Student: The target is a KilA-N DNA-binding domain-containing protein from Bacillota.

Target sequence: MMDLILKGKISIDDMEFNHIEGGFGKGRRSILAKDIADIHDRELREINERINVNRIRFKDGIDIINLKGTEFEIGLTDNGIYTQNAVNRSRNIYLLSERGYAKLLKILEDDFAWEQYEKLVDNYFNMREIITSNQTSKSLPIAPNNNPLQQQKEKT

Starting minibinder: EAFYEEYLENAENFTPDEFRAAAEELLRALREAGTRRERQEALIGLAILALGYPDDDGSMARFLNSQ

Tutor: All structures and binding effects discussed here are computed predictions, and none has been measured.

Student: The first mutant is E5R/L46E. Binder E5 has no steady partner, while L46, in helix 3, rests against target I12. What happens?

Tutor: It is expected to be a much weaker binder, with no reliable placement on the target. A charge against greasy I12 is the likelier cause, though the edits aren't separated. The starting design remains the baseline.

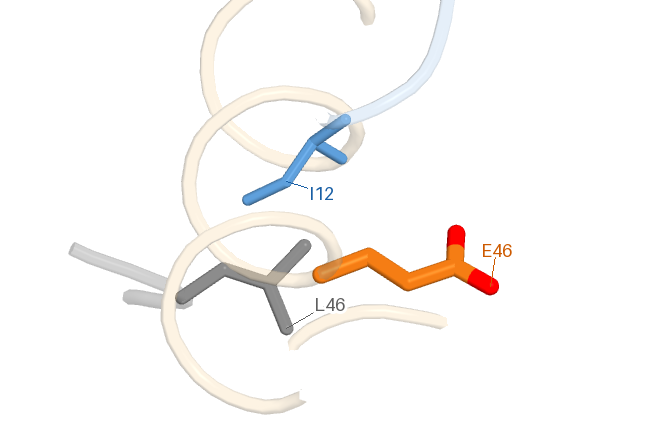
L46E is overlaid on the baseline pose near target I12, with the old side chain gray, the new one orange and target residues blue. Throughout, dashed lines are the polar contacts of just the one model drawn; the description keeps to bonds found in a majority of the models.

Student: What about A50K? That alanine, also in helix 3, touches target F17.

Tutor: The modelled interaction gets far weaker, and the binder finds no convincing pose. Lysine probably brings a charge to a surface that favors nonpolar contact.

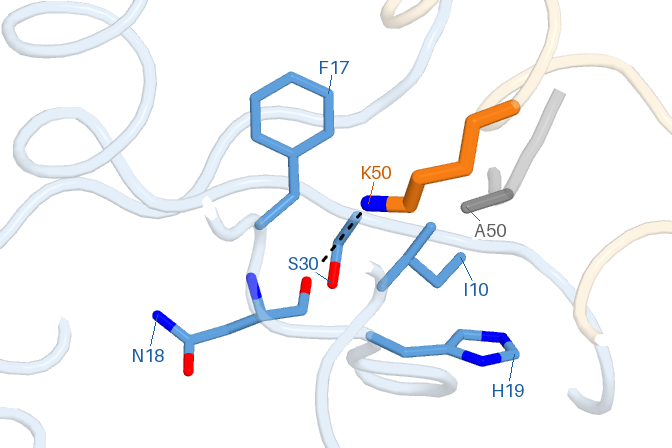
A50K is shown with target I10, F17, N18, H19 and S30.

Student: And A50F, at that same spot beside F17?

Tutor: This edit is computed to be favorable and joins the baseline. The ring reaches target I10, F17, H19 and R29, and the residue's backbone hydrogen-bonds to R29. Although binder A61 loosens its contact with I10, phenylalanine seems to fill space that alanine leaves empty.

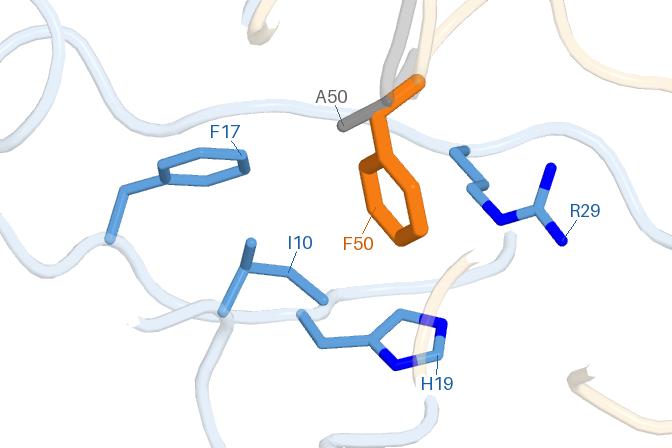
A50F is shown among target I10, F17, H19 and R29.

Student: Next is R36K/L51F. Binder R36 forms a salt bridge with target D41, and L51 nestles among target R29, S30, I31, E98 and Y101.

Tutor: The pair is expected to reduce affinity sharply. Both new residues keep those partners, but binder F50 loses its backbone hydrogen bond to R29. A bulkier ring at 51 may nudge the helix, though the contacts hardly explain so large a drop.

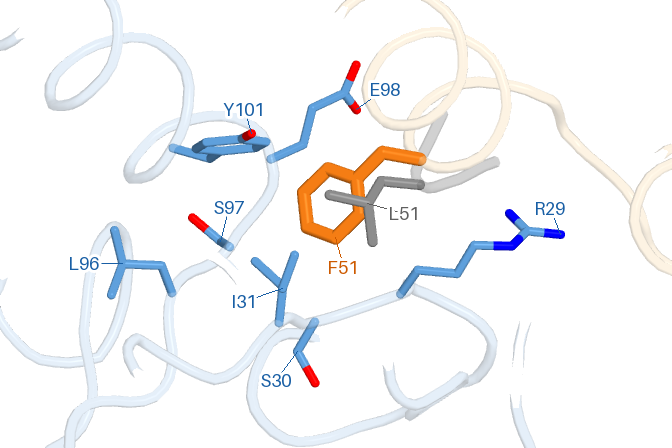
L51F is shown with target R29, S30, I31, E98 and Y101.

Student: How does A2V/Y53W fare? Binder A2 has no lasting target contact, and loop residue Y53 makes a backbone hydrogen bond with target R29.

Tutor: Predicted binding is essentially unchanged, so the baseline stays. V2 remains free, and W53 leans against R29 in place of the hydrogen bond, perhaps an even trade.

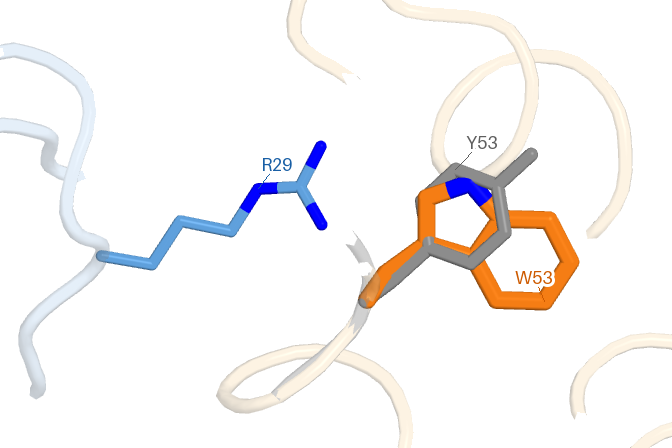
Y53W is shown beside target R29.

Student: Take L43F/A47K, on neighboring turns of helix 3. L43 touches target M15, and A47 touches target F17.

Tutor: It underperforms badly in silico, without a dependable pose. Lysine would bury a charge among hydrophobic residues, and phenylalanine may be too bulky. Either could be responsible.

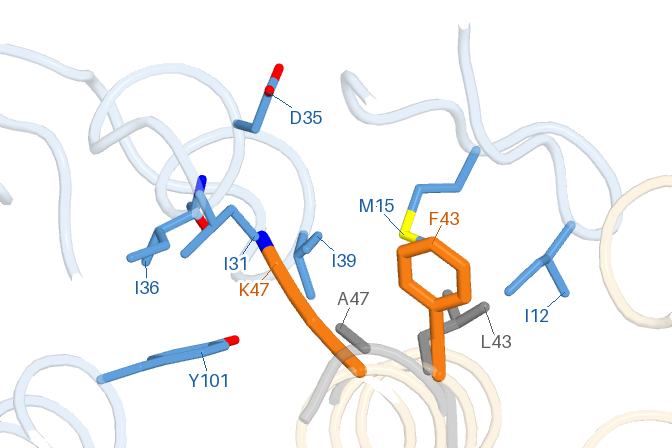
L43F/A47K is overlaid on the baseline pose near target I12, M15, I31, I39 and Y101.

Student: What of I44L/L46I? Binder I44 lies against target H40 and L105, and L46 against target I12.

Tutor: Together they are computed to be strongly unfavorable, and the placement becomes uncertain. Both edits just move a side-chain branch, which suggests that shape matters as well as greasiness at one or both sites.

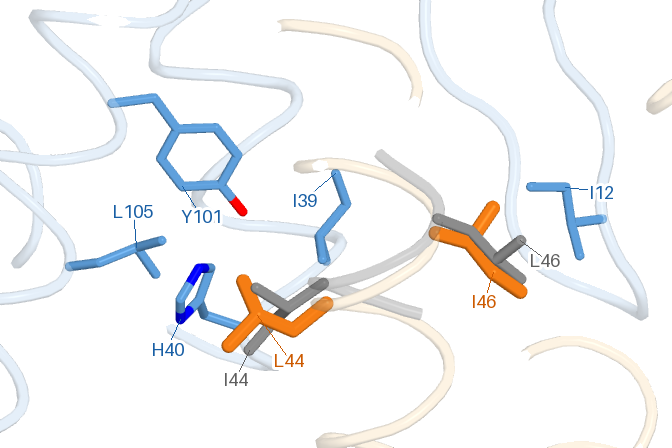
I44L/L46I is overlaid on the baseline pose near target I12, I39, H40, Y101 and L105.

Student: Then A2P/L30M. Binder A2 is still free, and L30, in helix 2, only grazes target I12 and D13.

Tutor: This mutant is expected to be a stronger binder, and both edits enter the baseline. M30 settles against I12, plausibly because methionine is longer and more flexible. P2 has no steady target contact, but its share can't be separated out.

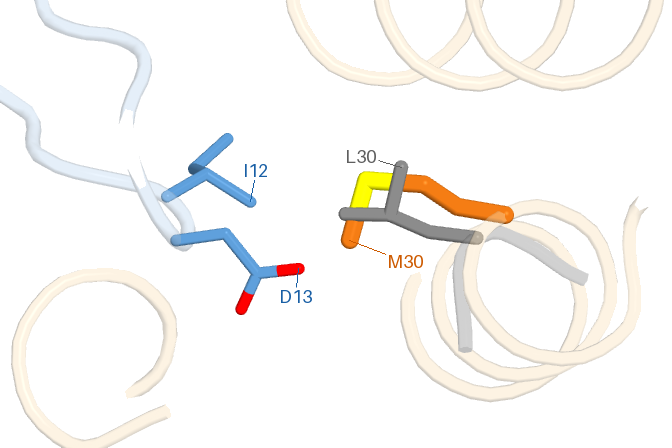
L30M is shown with target I12 and D13.

Student: How about A47I/A61E? Binder A47 meets target F17, while A61, in helix 4, just brushes target I10 and H19.

Tutor: The modelled interaction gets weaker. That is despite I47 reaching target F17, I39 and Y101, and E61 touching I10 and H19 and hydrogen-bonding to the latter. Binder E5 also ends up near target E109, a possible repulsion.

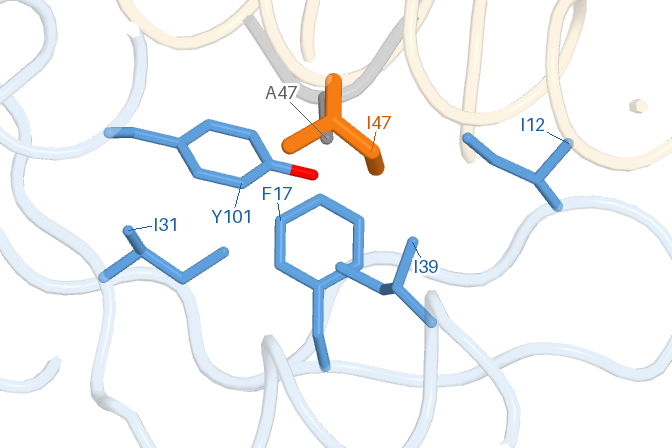
A47I is shown with target I12, F17, I31, I39 and Y101.

Student: And A47I alone, replacing the alanine against F17?

Tutor: It performs about like the baseline in silico and isn't kept. I47 again touches target F17, I39 and Y101, and binder D55, L64 and N65 gain contacts, without net benefit. This points to A61E as the previous mutant's liability, perhaps because it sets a charge against target I10.

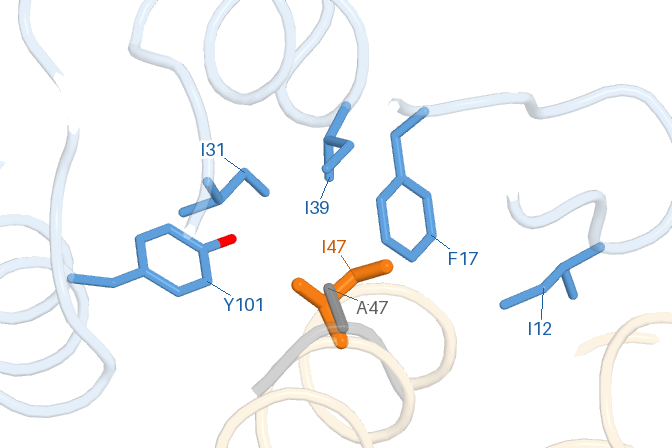
A47I alone is shown with target I12, F17, I31, I39 and Y101.

Student: What does Y53P do? The tyrosine's link to target R29 runs through a backbone hydrogen bond.

Tutor: It is expected to reduce affinity greatly, leaving no trustworthy pose. Since the tryptophan mutant tolerates losing that bond, the likelier problem is proline's rigid ring distorting the loop.

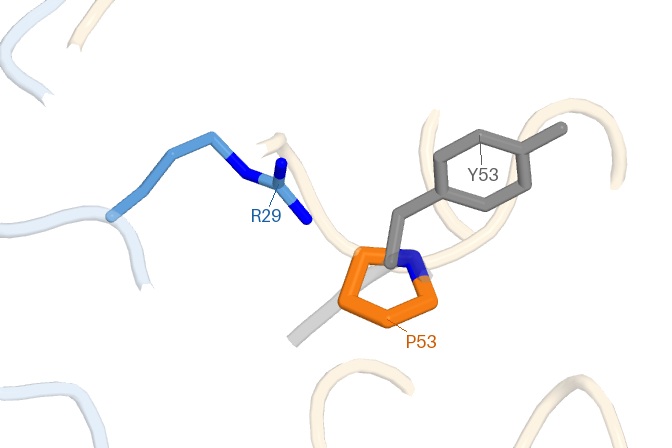
Y53P is overlaid on the baseline pose beside target R29.

Student: Next is A47V/M60F. Binder A47 touches target F17, and M60, in helix 4, has no steady target partner.

Tutor: It outperforms the baseline in silico and replaces it. V47 contacts target F17, I39 and Y101, while F60 stays off the target. Binder D55 gains contact with target R29 and N65 with target I10, though Y53 loses its hydrogen bond. Valine may fit more neatly than isoleucine, or F60 may steady the binder's fold; neither is isolated.

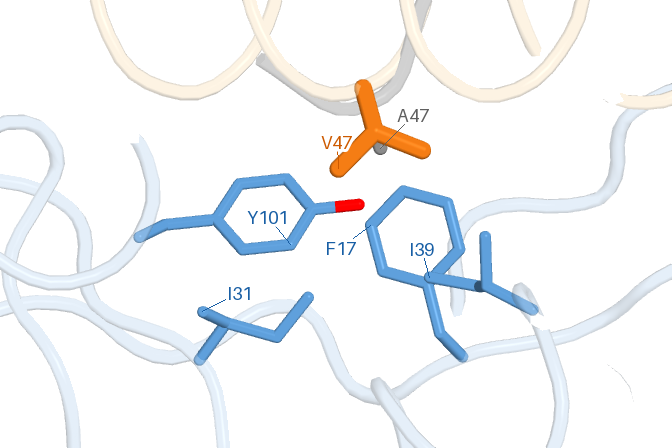
A47V is shown with target F17, I31, I39 and Y101.

Student: What about E5D/L64Q? Binder E5 skims target K106, and L64, in helix 4, rests on target I10.

Tutor: This is expected to be a far weaker binder. D5 makes no stable contact. Q64 still touches I10 and hydrogen-bonds to the target's K9 backbone, but binder N65 loses its backbone partners, target K9 and S11, along with I10. Glutamine probably unsettles this edge, and a new salt bridge from binder R39 to target D14 doesn't compensate.

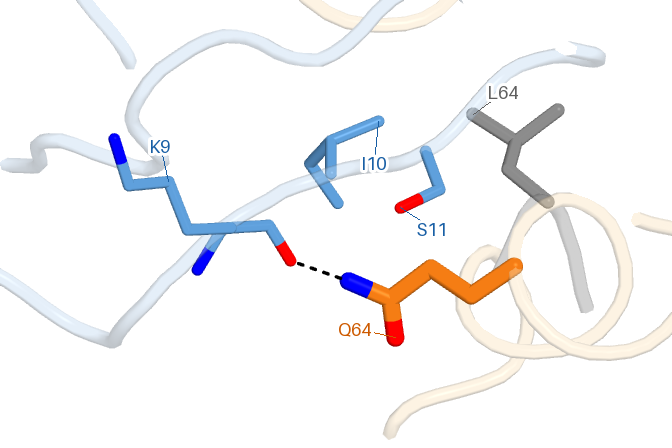
L64Q is shown with target K9, I10 and S11, the old binder overlaid on the new pose.

Student: Consider L43V/F50L. Binder L43 now contacts target I12, M15 and I39, and F50 spans target I10, F17, H19 and R29.

Tutor: The combination is computed to be unfavorable. V43 touches only I12 and D13 on the target. L50 keeps I10, F17 and the backbone bond to R29, but otherwise loses H19 and R29. Binder M30 also leaves I12, and D55 loses its salt bridge to R29. The smaller side chains probably underfill their sites.

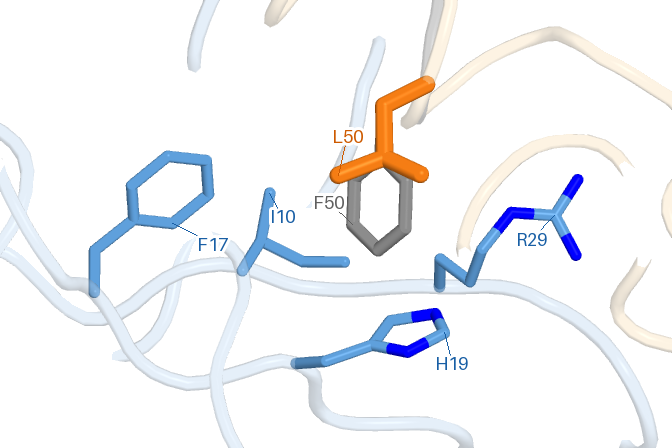
F50L is shown among target I10, F17, H19 and R29.

Student: And Q40Y/I48R? Binder Q40 lies against target H40 and hydrogen-bonds to its backbone, while I48 covers target Y101 and L105.

Tutor: The modelled interaction weakens. Y40 gives up the bond and only grazes target I39 and D41. R48 keeps isoleucine's partners, but binder Y4 slips off L105. The lost bond and a charge on a hydrophobic patch are both plausible causes.

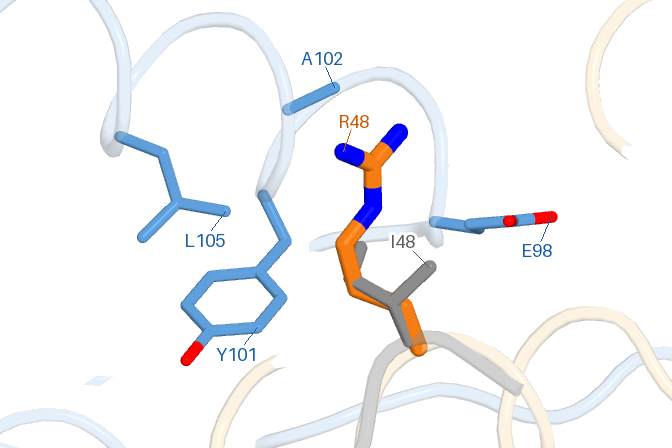
I48R is shown with target E98, Y101, A102 and L105.

Student: What does I44L do by itself, where isoleucine meets target H40 and L105?

Tutor: It is expected to reduce affinity. Leucine keeps both partners and binder E5 gains a salt bridge to target K106, but binder Q40 loses its hydrogen bond to the H40 backbone. Isoleucine's shape may help hold that bond in position.

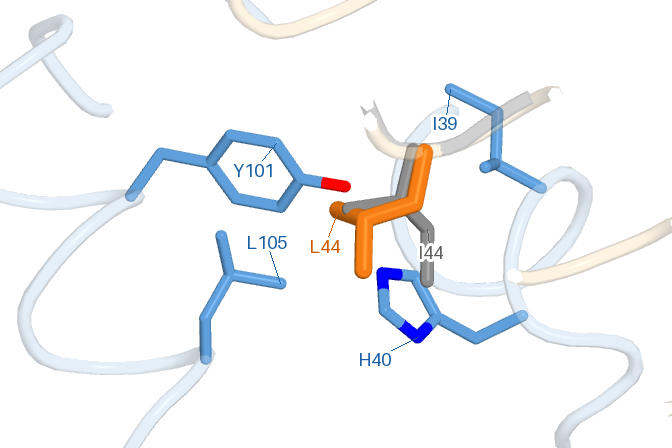
I44L is shown with target I39, H40, Y101 and L105.

Student: How about L27E? This helix 2 leucine makes only glancing contact with target I12.

Tutor: The edit is computed to be roughly neutral and isn't kept. E27 has no steady target contact, so it probably lies far enough out to tolerate a charge.

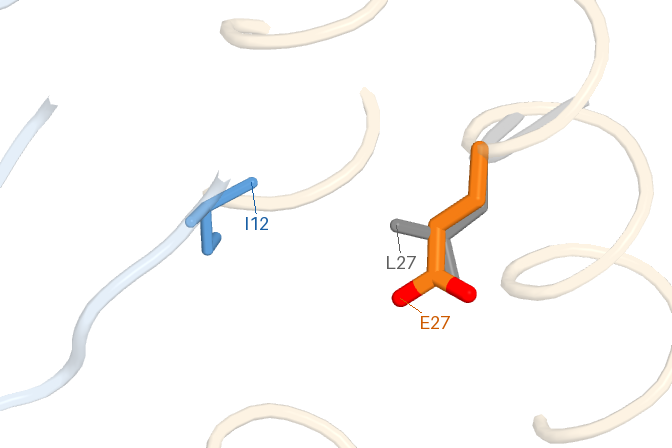
L27E is shown near target I12.

Student: Which design comes out best overall?

Tutor: The one carrying A2P/L30M/A47V/A50F/M60F. It is expected to be a much stronger binder than the start, and its interface is predicted with confidence.

Final sequence: EPFYEEYLENAENFTPDEFRAAAEELLRAMREAGTRRERQEALIGLVILFLGYPDDDGSFARFLNSQ

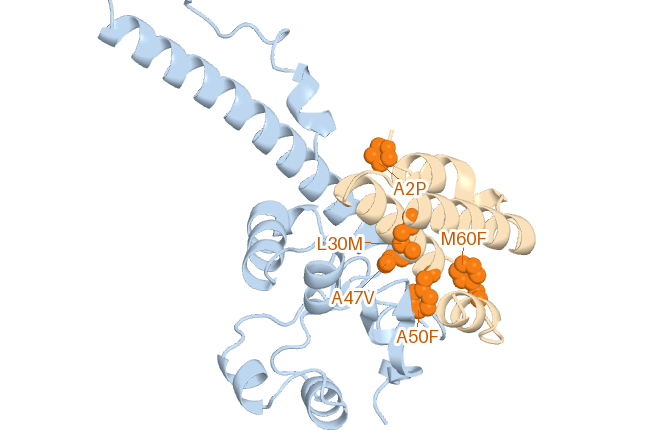
The final complex shows the target in pale blue, the binder in pale orange and the side chains that differ from the start as orange spheres.

Student: So what does this target want from a binder?

Tutor: The predictions favor a well-fitted hydrophobic face on helix 3. That means an aromatic ring at binder position 50 against target I10, F17, H19 and R29, and a small nonpolar residue at 47 near target F17, I39 and Y101. They favor keeping binder L43 and L46 by target I12, I44 and I48 by target L105, and L51 by target I31 and Y101. Binder M30 and L64 extend the cover over target I12 and I10.

At the edges, the favored design has hydrogen bonds from binder Q40 to the target's H40 backbone, N65 to its K9 and S11 backbone, and Y7 to its E98. Binder R36 and D55 form salt bridges with target D41 and R29.

The predictions disfavor lysine at 50, proline at 53 and leucine at 44. With less certainty, because those edits come in pairs, they also argue against charges at 46, 47, 48 and 61, a polar residue at 64, and resizing 43 or enlarging 51.